# Mutations in a minibinder against a gluconate 2-dehydrogenase subunit 3 family protein

The target is a gluconate 2-dehydrogenase subunit 3 family protein from Xanthomonadaceae.

Target sequence: MESIVANLNKSFGDLPASPPMSLRGGNSLDDYQAAPAFDPELDRITPEYLETYFWGISYLDTQSWRFYLPHLLGYALKNTANPHSNATDSFLSSLRPPDRDPPRFGSLTVAEEQVVVAVLDKLAFSDQSVWQESAQVALEEYWAPGATYR

Starting binder sequence: MSKKELKKKNKRRAALARRSIAFIEAFIEQMERELGSVSGEELAEALDVLAYFQEELGDVEKFLAKVQQ

Predicted starting complex, target first:
Amino acid sequence: MESIVANLNKSFGDLPASPPMSLRGGNSLDDYQAAPAFDPELDRITPEYLETYFWGISYLDTQSWRFYLPHLLGYALKNTANPHSNATDSFLSSLRPPDRDPPRFGSLTVAEEQVVVAVLDKLAFSDQSVWQESAQVALEEYWAPGATYR
Amino acid sequence: MSKKELKKKNKRRAALARRSIAFIEAFIEQMERELGSVSGEELAEALDVLAYFQEELGDVEKFLAKVQQ
């Protein structure tokens, strides 16, 4: 599972060493506070970090969102059978249309999109997945061929 | 949920699963074509990724069979 995530993440293009807005920064905006500058110690990506700051996902600009995307995809796979992951729930909900302006979904290359689809397919159809309906909705609405709102 | 509503939901889910199967099958075929051009650690990694998608295909096929009952 973890080596598969690493291999799938090779499909993402060059990502910067840090995002324009950290997930913690997006979470601050959700709390009606200014977004702090990125800090490599405070913004180290761990399970605890993602579960603390998942509200920030909806506030990320496109480049910051693309930075976190492979981490959120891998985290969702690690939590396939864990119904208590708020970060996984929030992330999957964030994959539902409409896209943003400037776009998030529309900013991905074909190869990057294929990684998202592969992860969603695993979550949507694995017997152990507690995320089947959430992933199926995202696939049906945007990510699968013939999607309703694409 | 009524019997009619469940049947309609399962018809939609079956259609989704069939589209996902086609996508995964195309992905596996492409990966299999590329195996002959890699060796060593790269081959081992490619086989791991291939096994992952073969398992995923099995999962979707099992799901499809279940919702068509």

All structures and outcomes here are computed predictions, with no assay behind them.

## 1. Arginine 13 to glutamine and glutamate 45 to histidine

For the mutant combining arginine 13 to glutamine with glutamate 45 to histidine, predicted binding improves. In the binder's first helix, Arg13 only grazes the target, whereas Gln13 hydrogen-bonds to target Gln136. In the second helix, position 45 trades a salt bridge with target Lys10 for packing and a hydrogen bond with target Asn7. Neither mutation can be credited alone, and both enter the working design.

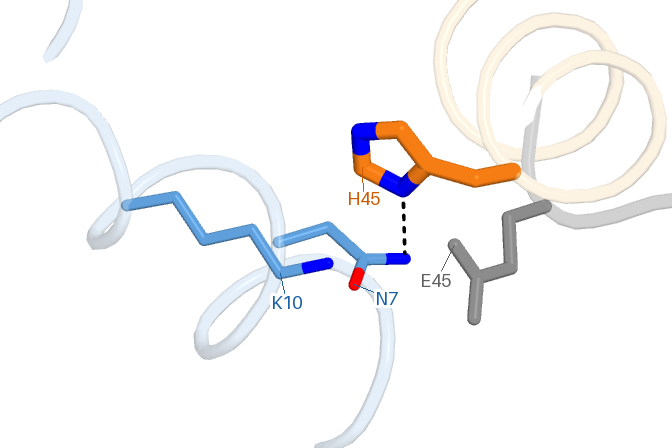
Glutamate 45 to histidine, with the old side chain gray, the new one orange, and target Asn7 and Lys10 blue. Only one of the repeated predictions is pictured each time, with dashes for its possible hydrogen bonds; a bond that most other predictions lack is treated as absent in the text.

## 2. Phenylalanine 27 to asparagine

The binder with phenylalanine 27 to asparagine is predicted to roughly match the working design, which stays as it is. The first-helix ring rests against target Gln114, and the amide hydrogen-bonds to that residue instead, with no evident advantage.

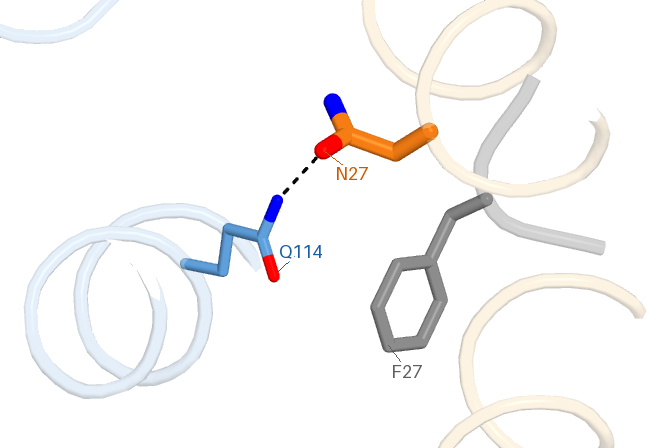
Phenylalanine 27 to asparagine, beside target Gln114.

## 3. Tyrosine 52 to serine

Tyrosine 52 to serine gives a poorer predicted binder and is set aside. From the second helix, Tyr52 lies against target Ile4 and Lys122, while serine scarcely reaches target Met1, Ser3 and Ile4. A hydroxyl without the ring probably leaves too much space unfilled.

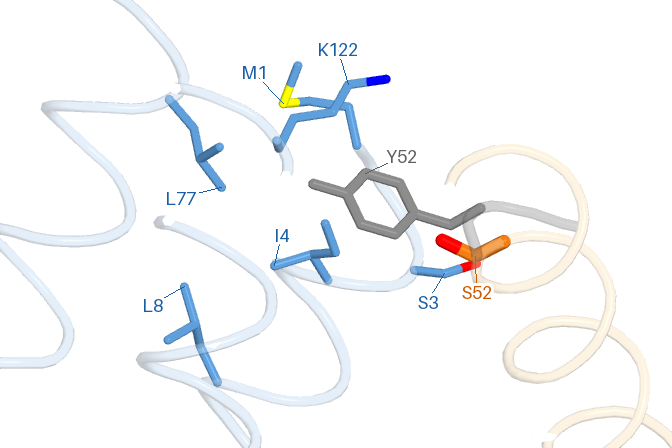
Tyrosine 52 to serine, with target residues including Met1, Ser3, Ile4 and Lys122.

## 4. Serine 20 to asparagine

The computed consequence of serine 20 to asparagine is a loss for complex formation. Ser20, in the first helix, hydrogen-bonds to target Asp121 and touches target Phe125. Asparagine makes only glancing contacts, and target Ile4 exchanges binder Tyr52 for binder Phe27 and Gln30, suggesting that the larger side chain shifts the binder. Ser20 stays.

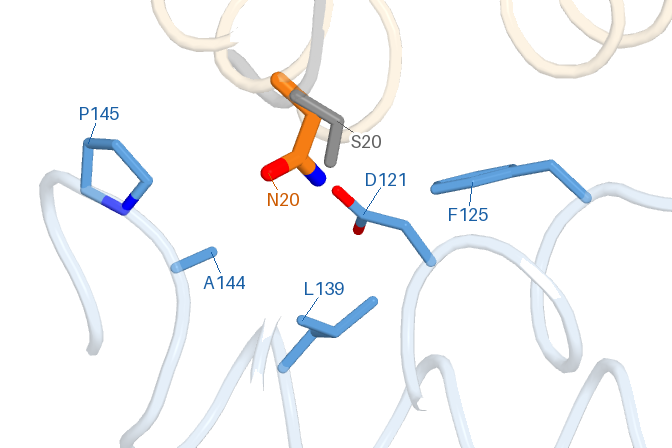
Serine 20 to asparagine, near target Asp121, Phe125 and Leu139.

## 5. Phenylalanine 27 to threonine

Introduced into the working design, phenylalanine 27 to threonine is neutral for predicted binding and is not adopted. Threonine gives up the packing on target Gln114 and finds no lasting partner. Together with the asparagine mutant, this suggests that the contact contributes little.

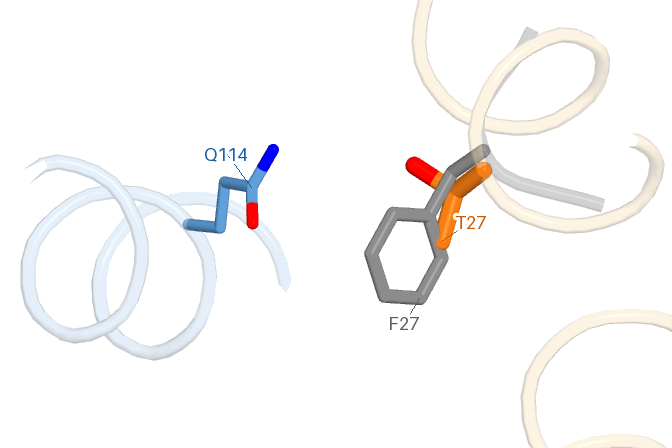
Phenylalanine 27 to threonine, beside target Gln114.

## 6. Lysine 66 to arginine

For the lysine 66 to arginine mutant, modelled binding persists essentially unchanged. Either cation, late in the second helix, pairs with target Asp127. The salt bridge from binder Glu55 to target Lys122 disappears without apparent net cost. The working design keeps Lys66.

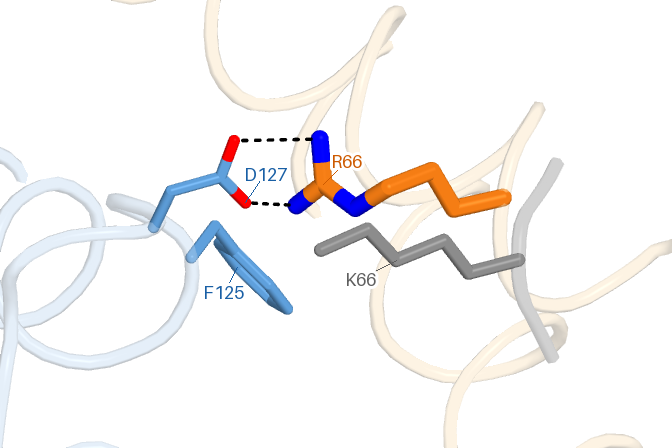
Lysine 66 to arginine, with target Phe125 and Asp127.

## 7. Leucine 16 to tyrosine

The binder with leucine 16 to tyrosine is expected to underperform the working design by a wide margin. Leu16, in the first helix, nestles among target Phe125, Gln136, Leu139 and Glu140. The mutant cannot be placed reliably on the target, so crowding by the larger ring is only an inference. Leucine remains.

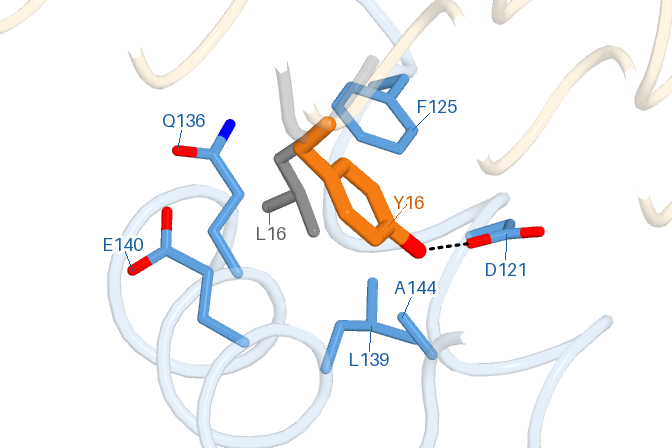
Leucine 16 to tyrosine, amid target Phe125, Gln136, Leu139 and Glu140.

## 8. Alanine 17 to isoleucine

Alanine 17 to isoleucine yields a far poorer predicted binder and is dropped. The methyl group of this first-helix alanine lies against target Phe125. With isoleucine no dependable complex emerges, plausibly because a branched side chain cannot fit where the helix approaches the ring so closely.

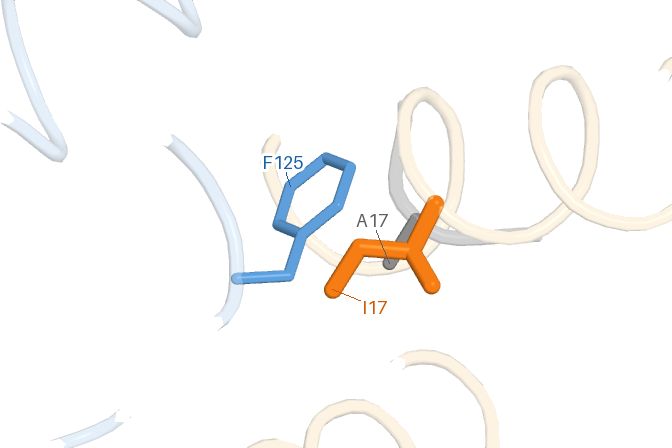
Alanine 17 to isoleucine, beside target Phe125.

## 9. Phenylalanine 23 to tyrosine

For complex formation, phenylalanine 23 to tyrosine brings a computed gain. The first-helix ring keeps its contact with target Val117 and now also meets target Pro145. Aromatic rings pack well against proline, and the longer reach may explain the benefit. Tyr23 joins the working design.

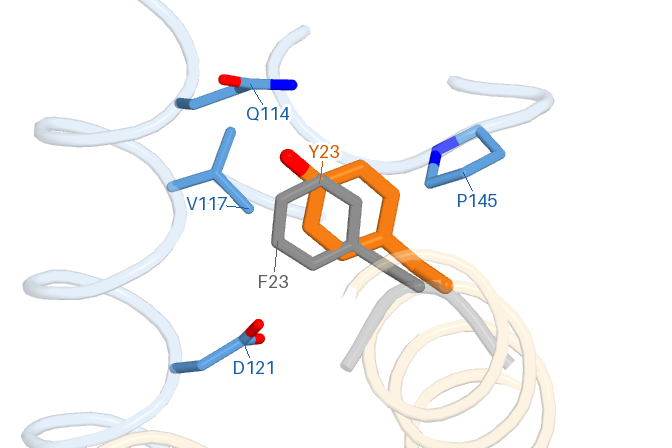
Phenylalanine 23 to tyrosine, with target Gln114, Val117, Asp121 and Pro145.

## 10. Tyrosine 52 to phenylalanine

Introduced into this binder, tyrosine 52 to phenylalanine improves predicted binding and is carried forward. The ring still packs against target Ile4 and Lys122, exchanges target Met1 for Leu8, and loses a hydrogen bond to the backbone of target Ala118. Binder Lys66 also loses its salt bridge with target Asp127. A gain despite these losses suggests that this largely nonpolar site prefers a ring with no hydroxyl to bury.

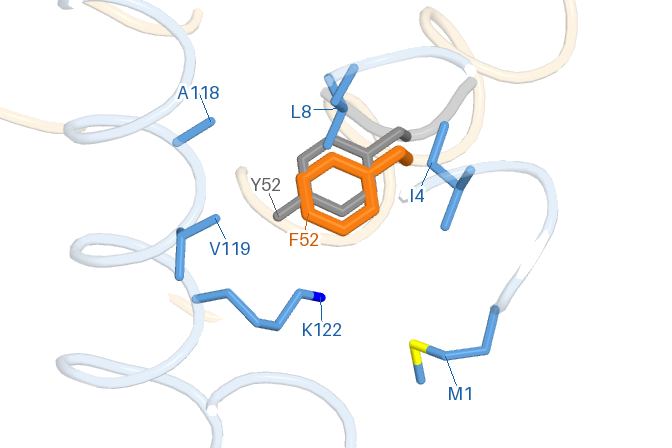
Tyrosine 52 to phenylalanine, among target Met1, Ile4, Leu8, Ala118 and Lys122.

## 11. Tyrosine 23 to phenylalanine and phenylalanine 63 to aspartate

For the mutant pairing tyrosine 23 to phenylalanine with phenylalanine 63 to aspartate, predicted binding deteriorates sharply, and its placement is uncertain. The first mutation undoes an earlier gain. The second puts a charge where a second-helix ring lay against target Phe125. Earlier designs tolerate Phe23, so suspicion falls on Asp63, but its effect is not isolated. Neither mutation is kept.

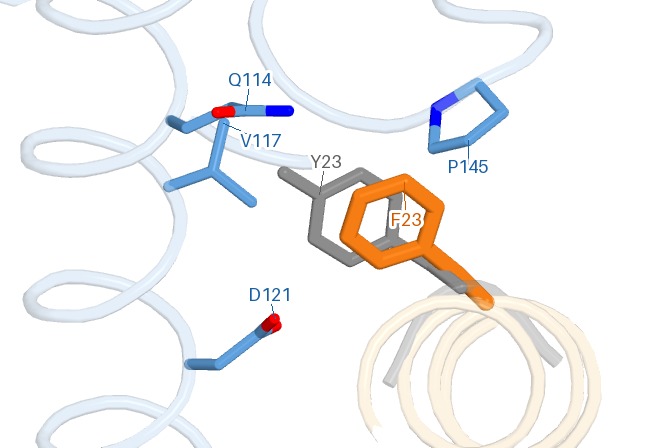
Tyrosine 23 to phenylalanine, laid onto the earlier design's pose, with target Val117, Asp121 and Pro145.

## 12. Glutamate 55 to tryptophan

The binder with glutamate 55 to tryptophan falls far short of the working design in predicted binding. A salt bridge from the second helix to target Lys122 gives way to packing on target Met1 and Lys122. Meanwhile, binder Phe52 and Glu56 lose their packing on that lysine, and binder Val49 leaves target Ile4. The bulky indole seems to disrupt its neighbours, and Glu55 stays.

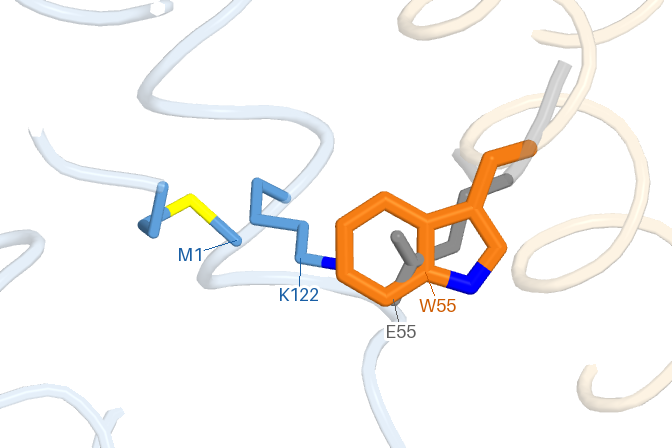
Glutamate 55 to tryptophan, beside target Met1 and Lys122.

## 13. Leucine 16 to serine

Leucine 16 to serine makes a much poorer predicted binder and is discarded. Serine only brushes target Phe125 and Gln136, probably leaving leucine's niche largely empty. Binder Arg19 loses its hydrogen bond to target Pro145, and binder Val49 its packing on target Ile4. New contacts from binder Gln13 and Asp59 do not compensate.

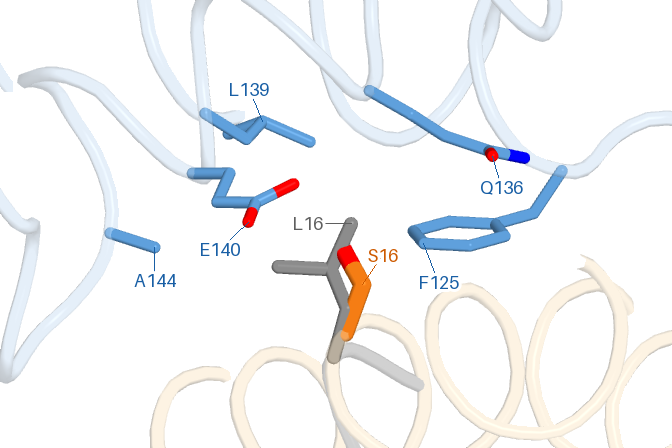
Leucine 16 to serine, amid target Phe125, Gln136, Leu139 and Glu140.

## 14. Leucine 16 to asparagine and phenylalanine 63 to asparagine

Together, leucine 16 to asparagine and phenylalanine 63 to asparagine bring a large computed loss for complex formation. Both replace nonpolar partners of target Phe125 with polar amides, and no trustworthy binding geometry results. Lost hydrophobic packing is a plausible cause, though it cannot be apportioned between the two. The working design takes neither.

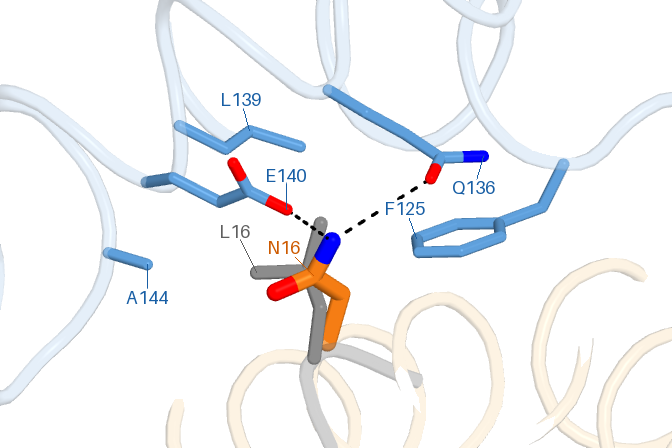
Leucine 16 to asparagine, with target Phe125, Gln136, Leu139 and Glu140.

## 15. Arginine 19 to phenylalanine

Placed in the working design, arginine 19 to phenylalanine is a major setback for predicted binding. Arg19 reaches from the first helix to hydrogen-bond with the backbone of target Pro145. A phenyl ring has no equivalent donor and hardly meets the proline, which may account for the loss. Elsewhere, binder Glu56 stops packing on target Lys122, while binder Lys66 regains target Asp127. Arginine is retained.

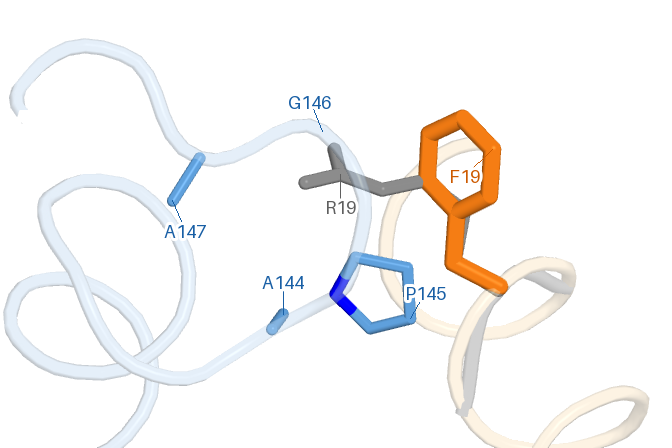
Arginine 19 to phenylalanine, alongside target Ala144, Pro145, Gly146 and Ala147.

## 16. Phenylalanine 52 to threonine

For the phenylalanine 52 to threonine mutant, modelled binding deteriorates greatly. Threonine still touches target Ile4 and hydrogen-bonds to target Ser3, but gives up target Leu8 and Lys122. Binder Val49, Glu56 and Asp59 also lose packing. As with serine, a small polar group appears unable to replace the ring, so Phe52 stays.

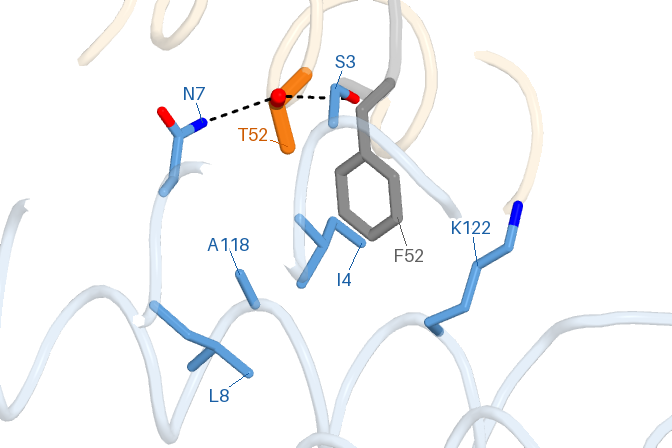
Phenylalanine 52 to threonine, among target Ser3, Ile4, Leu8 and Lys122.

## 17. Glutamate 56 to valine

The binder with glutamate 56 to valine is predicted to outbind the working design by a large margin. Glu56, in the second helix, hydrogen-bonds to the backbone of target Lys122 but holds its negative charge near target Asp121. Valine packs against both residues, presumably relieving the repulsion. Binder Tyr23 now hydrogen-bonds to that aspartate and packs against it and target Ala144. Although binder His45, Phe52 and Lys62 lose contacts elsewhere, Val56 is adopted.

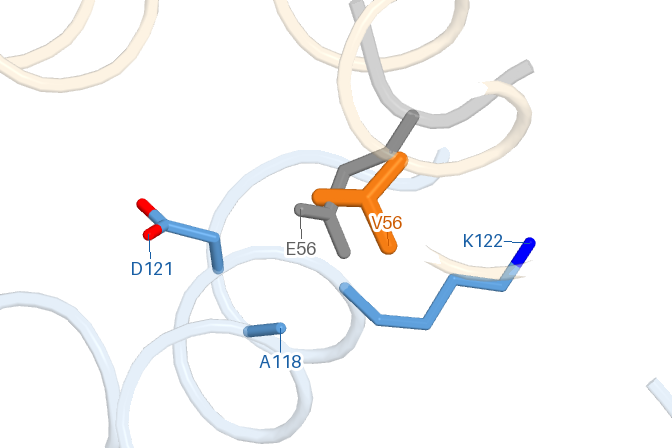
Glutamate 56 to valine, with target Ala118, Asp121 and Lys122.

## The resulting design and what the target favors

The best design overall carries Gln13, Tyr23, His45, Phe52 and Val56. It is predicted to bind far better than the starting binder, and its interface is modelled with confidence.

Final binder sequence: MSKKELKKKNKRQAALARRSIAYIEAFIEQMERELGSVSGEELAHALDVLAFFQEVLGDVEKFLAKVQQ

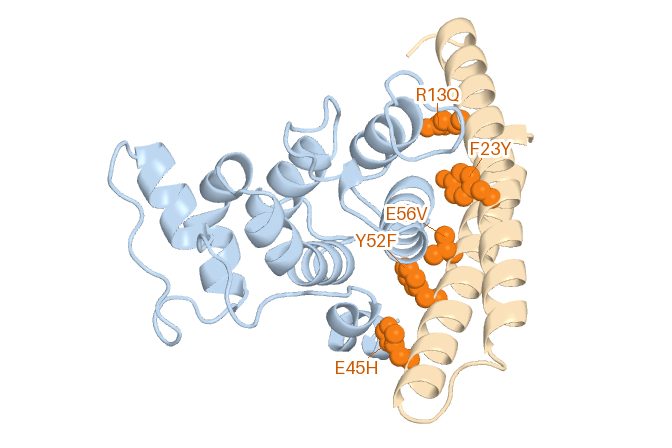
The whole final complex, with the target pale blue, the binder pale orange, and side chains that differ from the start as orange spheres.

The predictions favor close nonpolar packing around target Phe125, supplied by binder Leu16, Ala17, Val60 and Phe63. Size appears to matter: leucine is strongly preferred to tyrosine or serine at position 16, and alanine to isoleucine at 17. Binder position 52, between target Ile4 and Lys122, favors an aromatic ring, best without a hydroxyl.

Around target Asp121, the favored binder residues are an uncharged valine at 56, a small hydrogen-bonding serine at 20 and tyrosine at 23. Arginine at binder position 19 suits the backbone of target Pro145, and binder Gln13 and His45 are supported as a pair. Binder position 27 tolerates smaller polar residues, and 66 accepts lysine or arginine.

The predictions argue against an acid at binder position 56, extra bulk at 16, 17, 20 or 55, small polar residues at 16 or 52, and loss of the hydrogen-bond donor at 19.